User: How does a small helical binder grip a site where aromatic rings and exposed backbone lie among charged side chains? The target is a PEP-CTERM protein-sorting domain-containing protein from Betaproteobacteria.

Target sequence: MNTQTNPITARLPAAIGQTLKAALAATALAGLCASAQAQTANSVGFTPVNTSTEVGNSFSVQVRGTGFADTVIGGGFGFSYNPAVINLASISINRTVWEFAAGAGLHDPASGTVSDVYFASFNGVPPSATGFDIATLNFVAVAEGTSALTLTPSIDFPWVNTDVEVLSVSYGGGTVLVGAVPEPGTWASFGLGLLALLPVMRRRLRAA

Starting binder: MLKNLSKEEKKELKEEVKELIYEFKGEMKEIKEEIEGASEEPKEEFEKFKQEMFKALMKLVRLVA

The predicted pose of the binder on its target:
């Protein structure tokens, strides 16, 4: 069925490198100010947005906030994943950032959903050009396939600033691609069959 | 009667919720200091209490937003 495909043998021709260098030089001169993108303020997303792994591996995805202009004292979220492809092993909220209170919410493993993850800092989490950490989601890949990752708001735990004003937050999505563990190729199975024949041939005493 | 409140009444209620949150922060700090030398069981009970009260406060924030 499956033949072993060796993607490492796919090499780029050297002629492509010269054309790429010219294109990159021209692009650099034109693109001085990709402005910071009048940017979706108060954003929460996955980091990395896209994960590739293989069945049996553990991996982590971070939830981070970016573009908040206010000092934040608390918030919440939910998320979903495809439980046929990945399992959630644990949620770790960054208690250095969210020192006052935190909870991992309600996890339904059958539907692959978590609701009402919450966190608070009464010290306040100030605006930051690089954003802030919220949580690490620890998963295990359990089957080949693709899982979407979706963030959802928490109705019970709105995002609030130091004036106890509720903030409007935009949520990003993500993906996890789970590949199979590489197996010996089908020709390797044929080779194993040939090896199994060697004892029979040796008994005929020809190779001895 | 929350759904029939005037703008001014909602603003006043929001300010009362803000004050309650600040008082809660102060109360939780004082209790933490009082139990600082206690065993681990009272500290675990305090964390649970703090989390449940915080959940309740956030429901109030949602209602007055």
């Amino acid at each position: 069925m499956n033949t072993q495909t060796n993607p490492i043998t796919a090499r780029l021709p050297a002629a492509i490198g010269q054309t790429l260098k010219a294109a990159l030089a021209a692009t650099a001169l034109a693109g001085l100010c990709a402005s910071a993108q009048a940017q979706t303020a108060n954003s929460v997303g996955f980091t990395p947005v896209n994960t590739s792994t293989e069945v049996g591996n553990s991996f982590s995805v971070q939830v981070r906030g970016t573009g908040f202009a206010d000092t934040v004292i608390g918030g919440g979220f939910g998320f979903s994943y495809n439980p046929a492809v990945i399992n959630l092993a644990s949620i770790s909220i960054n208690r250095t950032v969210w020192e006052f209170a935190a909870g991992a919410g309600l996890h339904d493993p059958a539907s692959g959903t978590v609701s009402d993850v919450y966190f608070a800092s009464f010290n306040g989490v100030p605006p930051s050009a690089t954003g802030f950490d919220i949580a690490t989601l620890n998963f295990v890949a359990v089957a080949e396939g693709t899982s979407a990752l979706t963030l959802t708001p928490s109705i019970d735990f709105p995002w609030v600033n130091t004036d106890v004003e509720v903030l409007s937050v935009s949520y990003g999505g993500g993906t996890v691609l789970v590949g199979a563990v590489p197996e010996p190729g089908t020709w390797a199975s044929f080779g194993l069959g040939l090896l199994a024949l060697l004892p029979v041939m040796r008994r005929r005493l020809r190779a001895a | 009667m929350l759904k029939n409140l005037s703008k001014e009444e909602k603003k006043e209620l929001k300010e009362e919720v803000k004050e309650l949150i600040y008082e809660f922060k102060g109360e939780m700090k004082e209790i933490k200091e009082e139990i600082e030398g206690a065993s681990e069981e009272p500290k675990e009970e305090f964390e649970k209490f703090k989390q449940e009260m915080f959940k309740a406060l956030m429901k109030l924030v949602r209602l007055v937003a």

Model: It has to cover nonpolar surface without stranding polar groups away from water. The binder, our first template, presents two helices to the site. All structures and outcomes here are computed, not measured.

User: Binder Val61, in helix 2, rests on target Val160 and Val164. With p.Val61Thr, should we expect improvement?

Model: No, expect no meaningful change. The pose shifts: Thr61 keeps only Val164, while binder Lys59 picks up target Asp156. Threonine's similar shape may make it tolerable. The template stays.

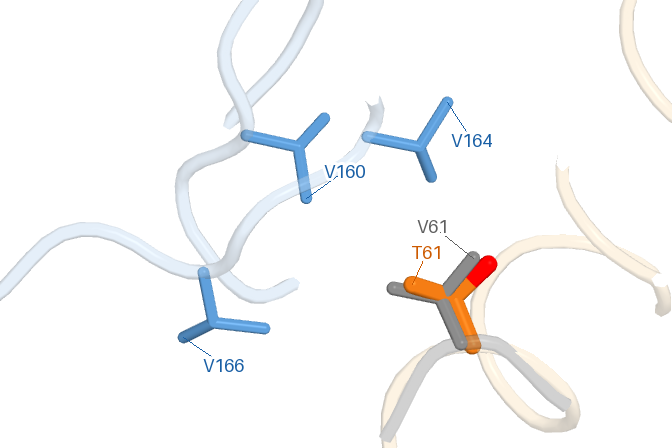
p.Val61Thr near target Val160, Val164 and Val166, with the old side chain gray, the new orange and target residues blue. Throughout, dashed lines are the polar contacts of just the one model drawn; some don't hold up in repeat predictions, and the text doesn't count them.

User: Binder Tyr22, in helix 1, has no steady target contact. Is p.Tyr22Phe predicted to reduce binding?

Model: No, binding is predicted to rise. Phe22 makes no steady contact either, but the pose shifts and binder Arg62 packs against target Asp156. Any effect of removing the hydroxyl seems indirect. This variant becomes the template.

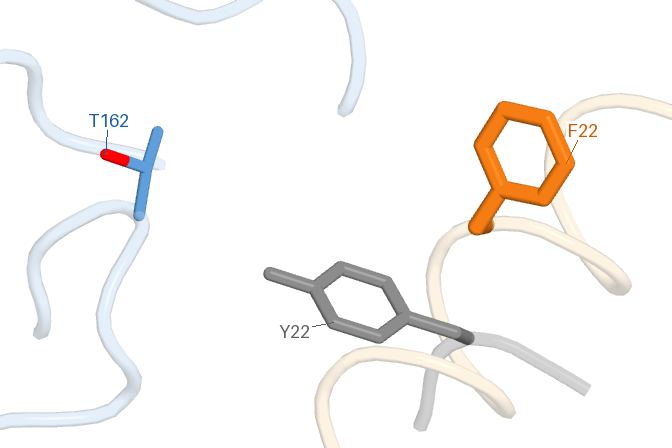
p.Tyr22Phe with target Thr162.

User: Binder Leu57, in helix 2, only grazes target Phe122. Would I regret ordering p.Leu57Ile?

Model: Probably; predicted binding gets much worse, with no reliable pose. So light a contact hardly explains that, though isoleucine's branch near the backbone may disturb the helix or its packing. Leu57 stays.

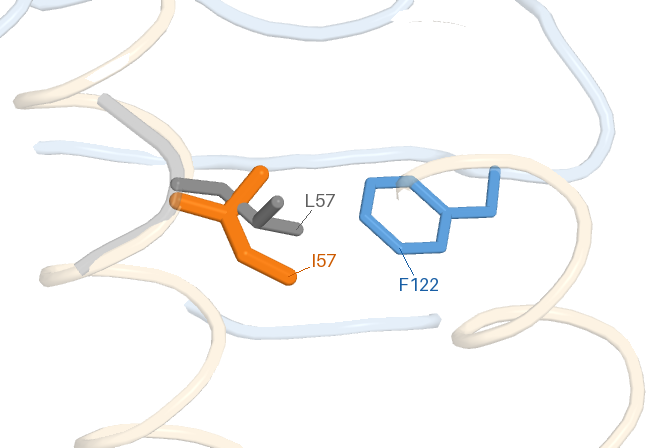
p.Leu57Ile overlaid on the template's pose, with target Phe122.

User: Binder Phe54, in helix 2, packs against target Tyr118, Phe119, Ala120, Phe122 and Phe157. Should p.Phe54Val count as a gain-of-binding variant?

Model: No, it loses predicted binding, and its placement is uncertain. Valine is probably too small to span this aromatic patch. The template is unchanged.

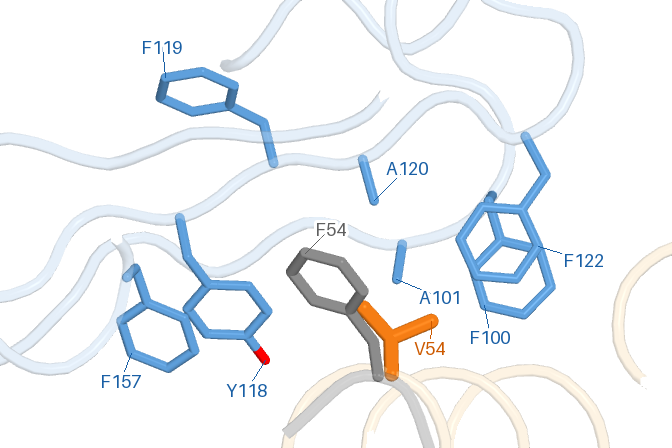
p.Phe54Val overlaid on the template's pose, with target Tyr118, Phe122 and Phe157.

User: Binder Lys25, in helix 1, lies against target Phe122 and hydrogen-bonds to its backbone. Should we expect p.Lys25Trp to help?

Model: No, expect a steep decline, with no dependable pose. A rigid indole probably cannot mimic lysine's slender chain and polar tip. Lys25 stays.

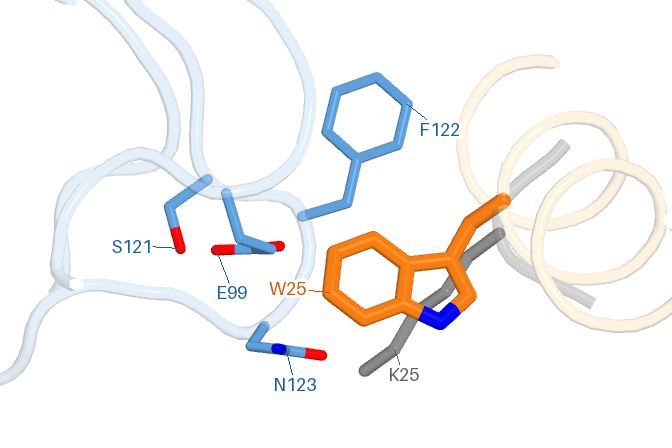
p.Lys25Trp overlaid on the template's pose, with target Phe122 and Asn123.

User: Binder Met58, in helix 2, packs against target Phe157. Assuming p.Met58Gln, is binding predicted to drop?

Model: Yes, it is predicted to drop. Gln58 keeps Phe157, touches Pro158 and hydrogen-bonds to that proline's backbone. The bond may not repay the cost of taking a polar group out of water. Met58 stays.

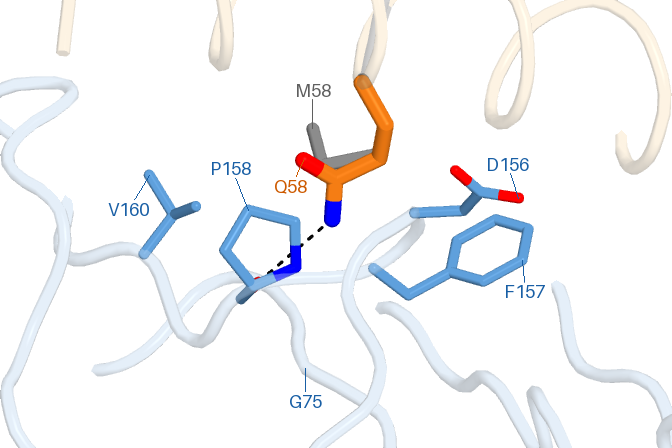
p.Met58Gln with target Phe157 and Pro158.

User: Binder Gln51, in helix 2, hydrogen-bonds to the backbone of target Ala102. Is p.Gln51Asn an order I'd regret?

Model: Probably; modelled binding gets worse. The pose shifts, and Asn51 merely brushes target Ala101, Ala102 and Tyr118. One carbon shorter, it apparently cannot reach its backbone partner. Gln51 stays.

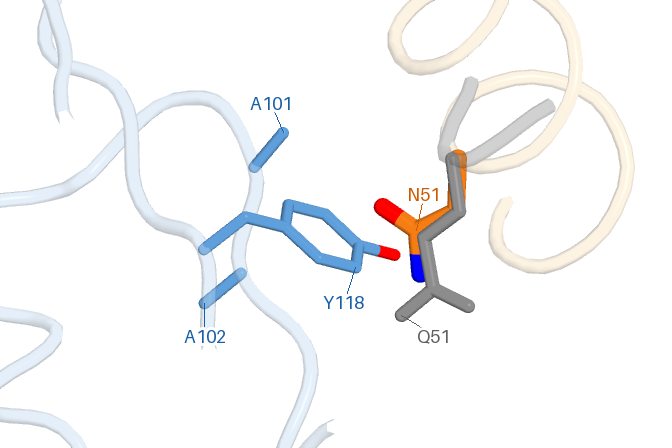
p.Gln51Asn in the variant's pose, with target Ala101, Ala102 and Tyr118.

User: Binder Glu47, in helix 2, forms a salt bridge with target Arg95. Does p.Glu47Lys qualify as a gain of binding?

Model: No, the predicted loss is large, and no convincing pose emerges. Reversing the charge likely turns attraction to Arg95 into repulsion. Glu47 stays.

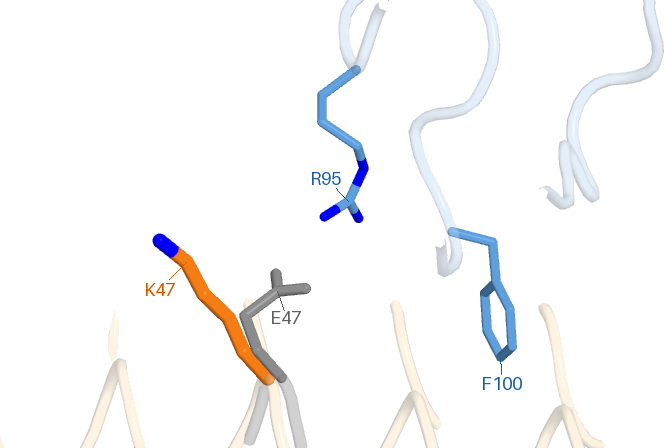
p.Glu47Lys overlaid on the template's pose, with target Arg95 and Phe100.

User: Back to binder Phe54, on the patch around target Tyr118, Phe122 and Phe157. Should we expect improvement from p.Phe54Tyr?

Model: Yes, improvement is expected. Tyr54 keeps those rings and target Ala120, trading Phe119 for Ala101. Unlike valine, it preserves the broad aromatic face, and its extra reach may improve the fit. The template now carries Phe22 and Tyr54.

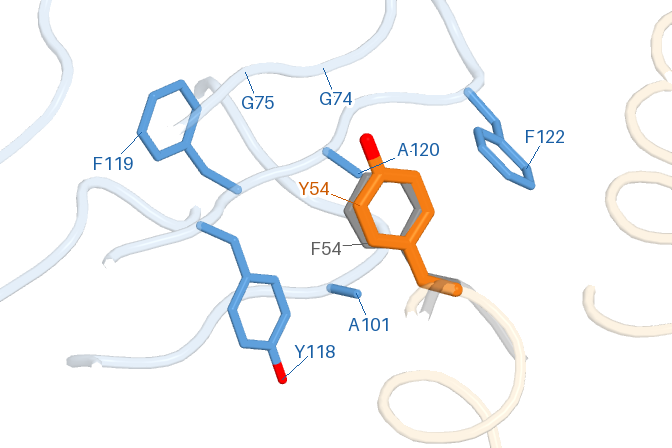
p.Phe54Tyr with target Ala101, Tyr118, Phe119, Ala120 and Phe122.

User: Binder Met58 still rests on target Phe157. Would p.Met58Tyr lower predicted binding?

Model: Yes, it is predicted to fall sharply. Tyr58 packs against Phe157 and Pro158 and hydrogen-bonds to the backbone of target Gly74, Gly75 and Pro158, but binder Val61 loses target Val160. As with glutamine, added bonds bring no benefit, suggesting this spot prefers a flexible, nonpolar chain. Met58 stays.

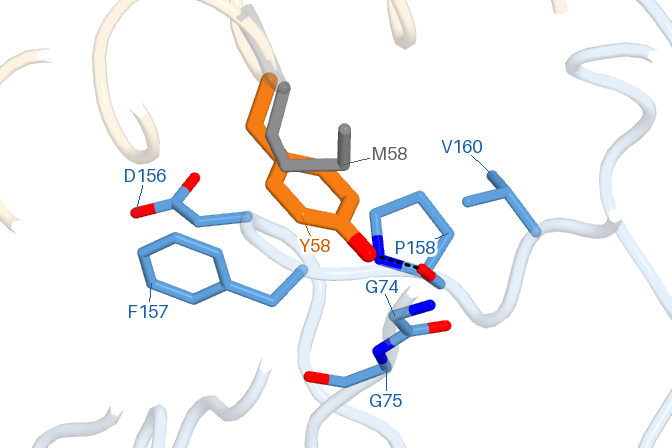
p.Met58Tyr in the variant's pose, with target Gly74, Gly75, Phe157 and Pro158.

User: Binder Pro42, in helix 2, makes no lasting target contact. Would I regret p.Pro42Ile?

Model: Not really; predicted binding is about the same. Ile42 also lacks steady contact, which probably explains the tolerance. The template keeps Pro42.

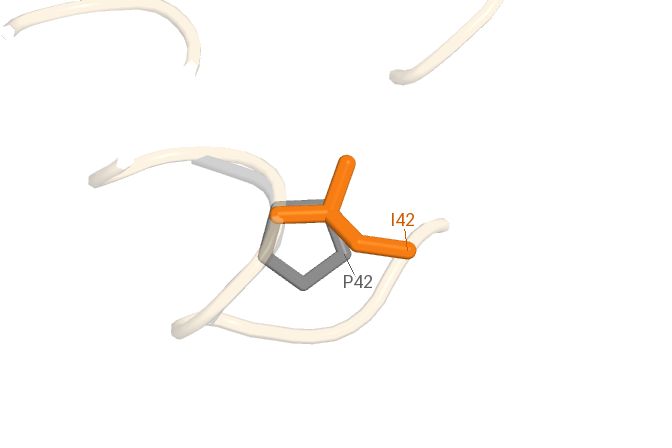
p.Pro42Ile, with no target residue close enough to draw.

User: Binder Tyr54 covers target Ala101, Tyr118, Ala120, Phe122 and Phe157. Should p.Tyr54Asp be considered a gain-of-binding variant?

Model: No, it loses heavily in the predictions and has no trustworthy pose. Like valine it removes the ring, and it likely also forces a charge against nonpolar surface. Tyr54 stays.

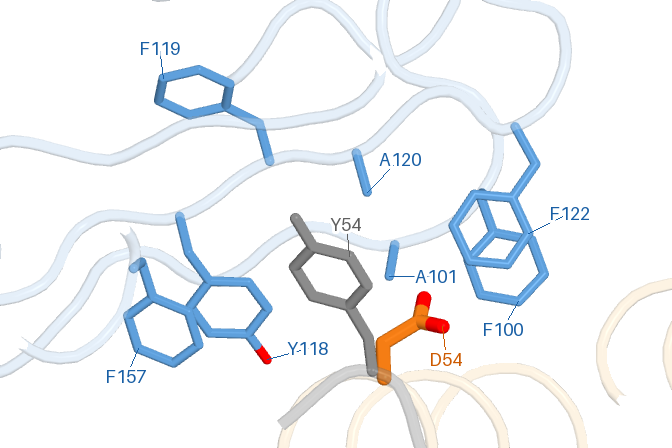
p.Tyr54Asp overlaid on the template's pose, with target Tyr118, Phe122 and Phe157.

User: Binder Ala65, in the terminal loop, touches target Val166. If we introduced p.Ala65Trp, should we expect a better binder?

Model: No, expect a decline. Trp65 adds target Val164, but the pose shifts. Binder Ile21 swaps target Phe122 for Val164, and binder Phe24 and Gln51 gain target Phe100 and Ala101, respectively. Meanwhile binder Val17 loses Val164, and binder Lys18 loses its salt bridge to target Asp163. The bulky ring may push the binder into a poorer position. Ala65 stays.

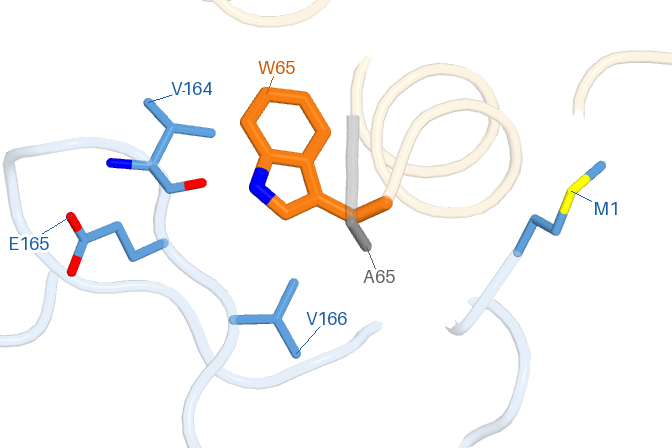
p.Ala65Trp with target Val164, Glu165 and Val166.

User: Binder Lys50, in helix 2, packs against target Phe100 and hydrogen-bonds to its backbone, close to the like charge of target Arg95. Is binding predicted to drop with p.Lys50Trp?

Model: Yes, a large drop is predicted, without a reliable pose. Lysine's fit and backbone bond probably outweigh any repulsion, or the indole may simply be too large. Lys50 stays.

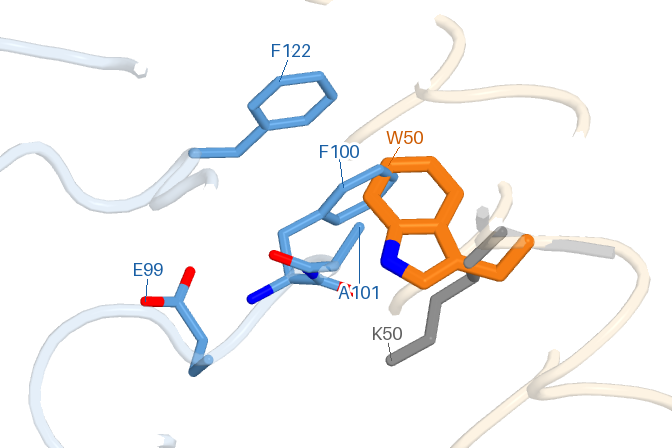
p.Lys50Trp overlaid on the template's pose, with target Glu99, Phe100 and Ala101.

User: Binder Met28, in helix 1, also leans on target Phe100. Is p.Met28Phe something I'd regret ordering?

Model: No, it improves predicted binding. Phe28 keeps Phe100 and adds target Leu12. The pose shifts, and binder Glu27 packs against target Arg11 and forms a salt bridge with it. The ring plausibly bridges two nonpolar surfaces, bringing in the target's N-terminal helix. This variant becomes the template.

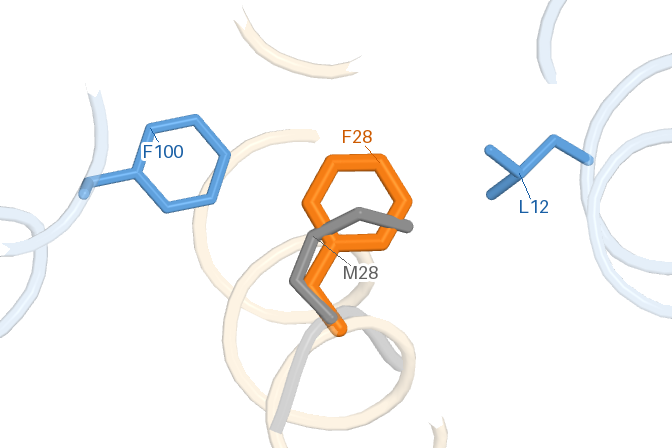
p.Met28Phe in the variant's pose, with target Leu12 and Phe100.

User: Which design comes out best, and what does this target want?

Model: The best is p.Tyr22Phe/p.Met28Phe/p.Phe54Tyr, predicted to bind far better than the start, with a confidently modelled interface.

Final binder: MLKNLSKEEKKELKEEVKELIFEFKGEFKEIKEEIEGASEEPKEEFEKFKQEMYKALMKLVRLVA

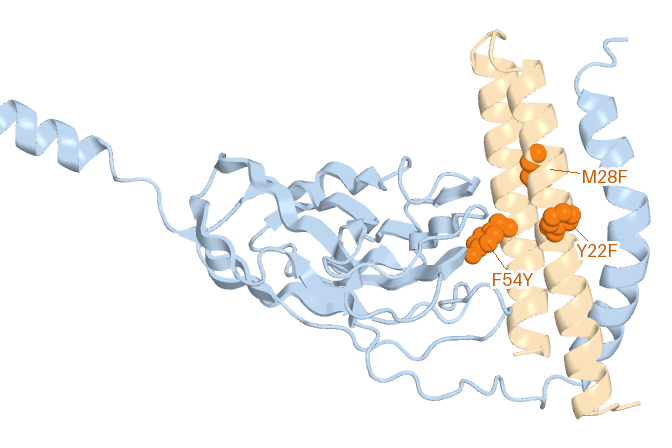
The final complex, with the target pale blue, the binder pale orange and substituted side chains as orange spheres.

The predictions favor aromatic rings at two binder positions: Tyr54 on target Tyr118, Phe122 and Phe157, and Phe28 between target Leu12 and Phe100. Alongside them, they favor flexible, nonpolar Met58 and Leu57 over the alternatives tried, and Phe22 for reasons the contacts leave unclear.

Around this core, they favor long polar side chains. Binder Lys50 and Gln51 reach target backbone, while Lys25 lies against target Phe122. Binder position 47 should stay acidic, facing target Arg95. The final model also pairs binder Glu27, Glu30 and Glu34 with target Arg11, binder Lys18 with target Asp163, and binder Arg62 with target Asp156, though none of these was tested by substitution.

The predictions argue against a small or charged residue at binder position 54, a shorter amide at 51, polar groups at 58, and tryptophan at 25, 50 or 65. Extra contacts alone do not ensure better predicted binding.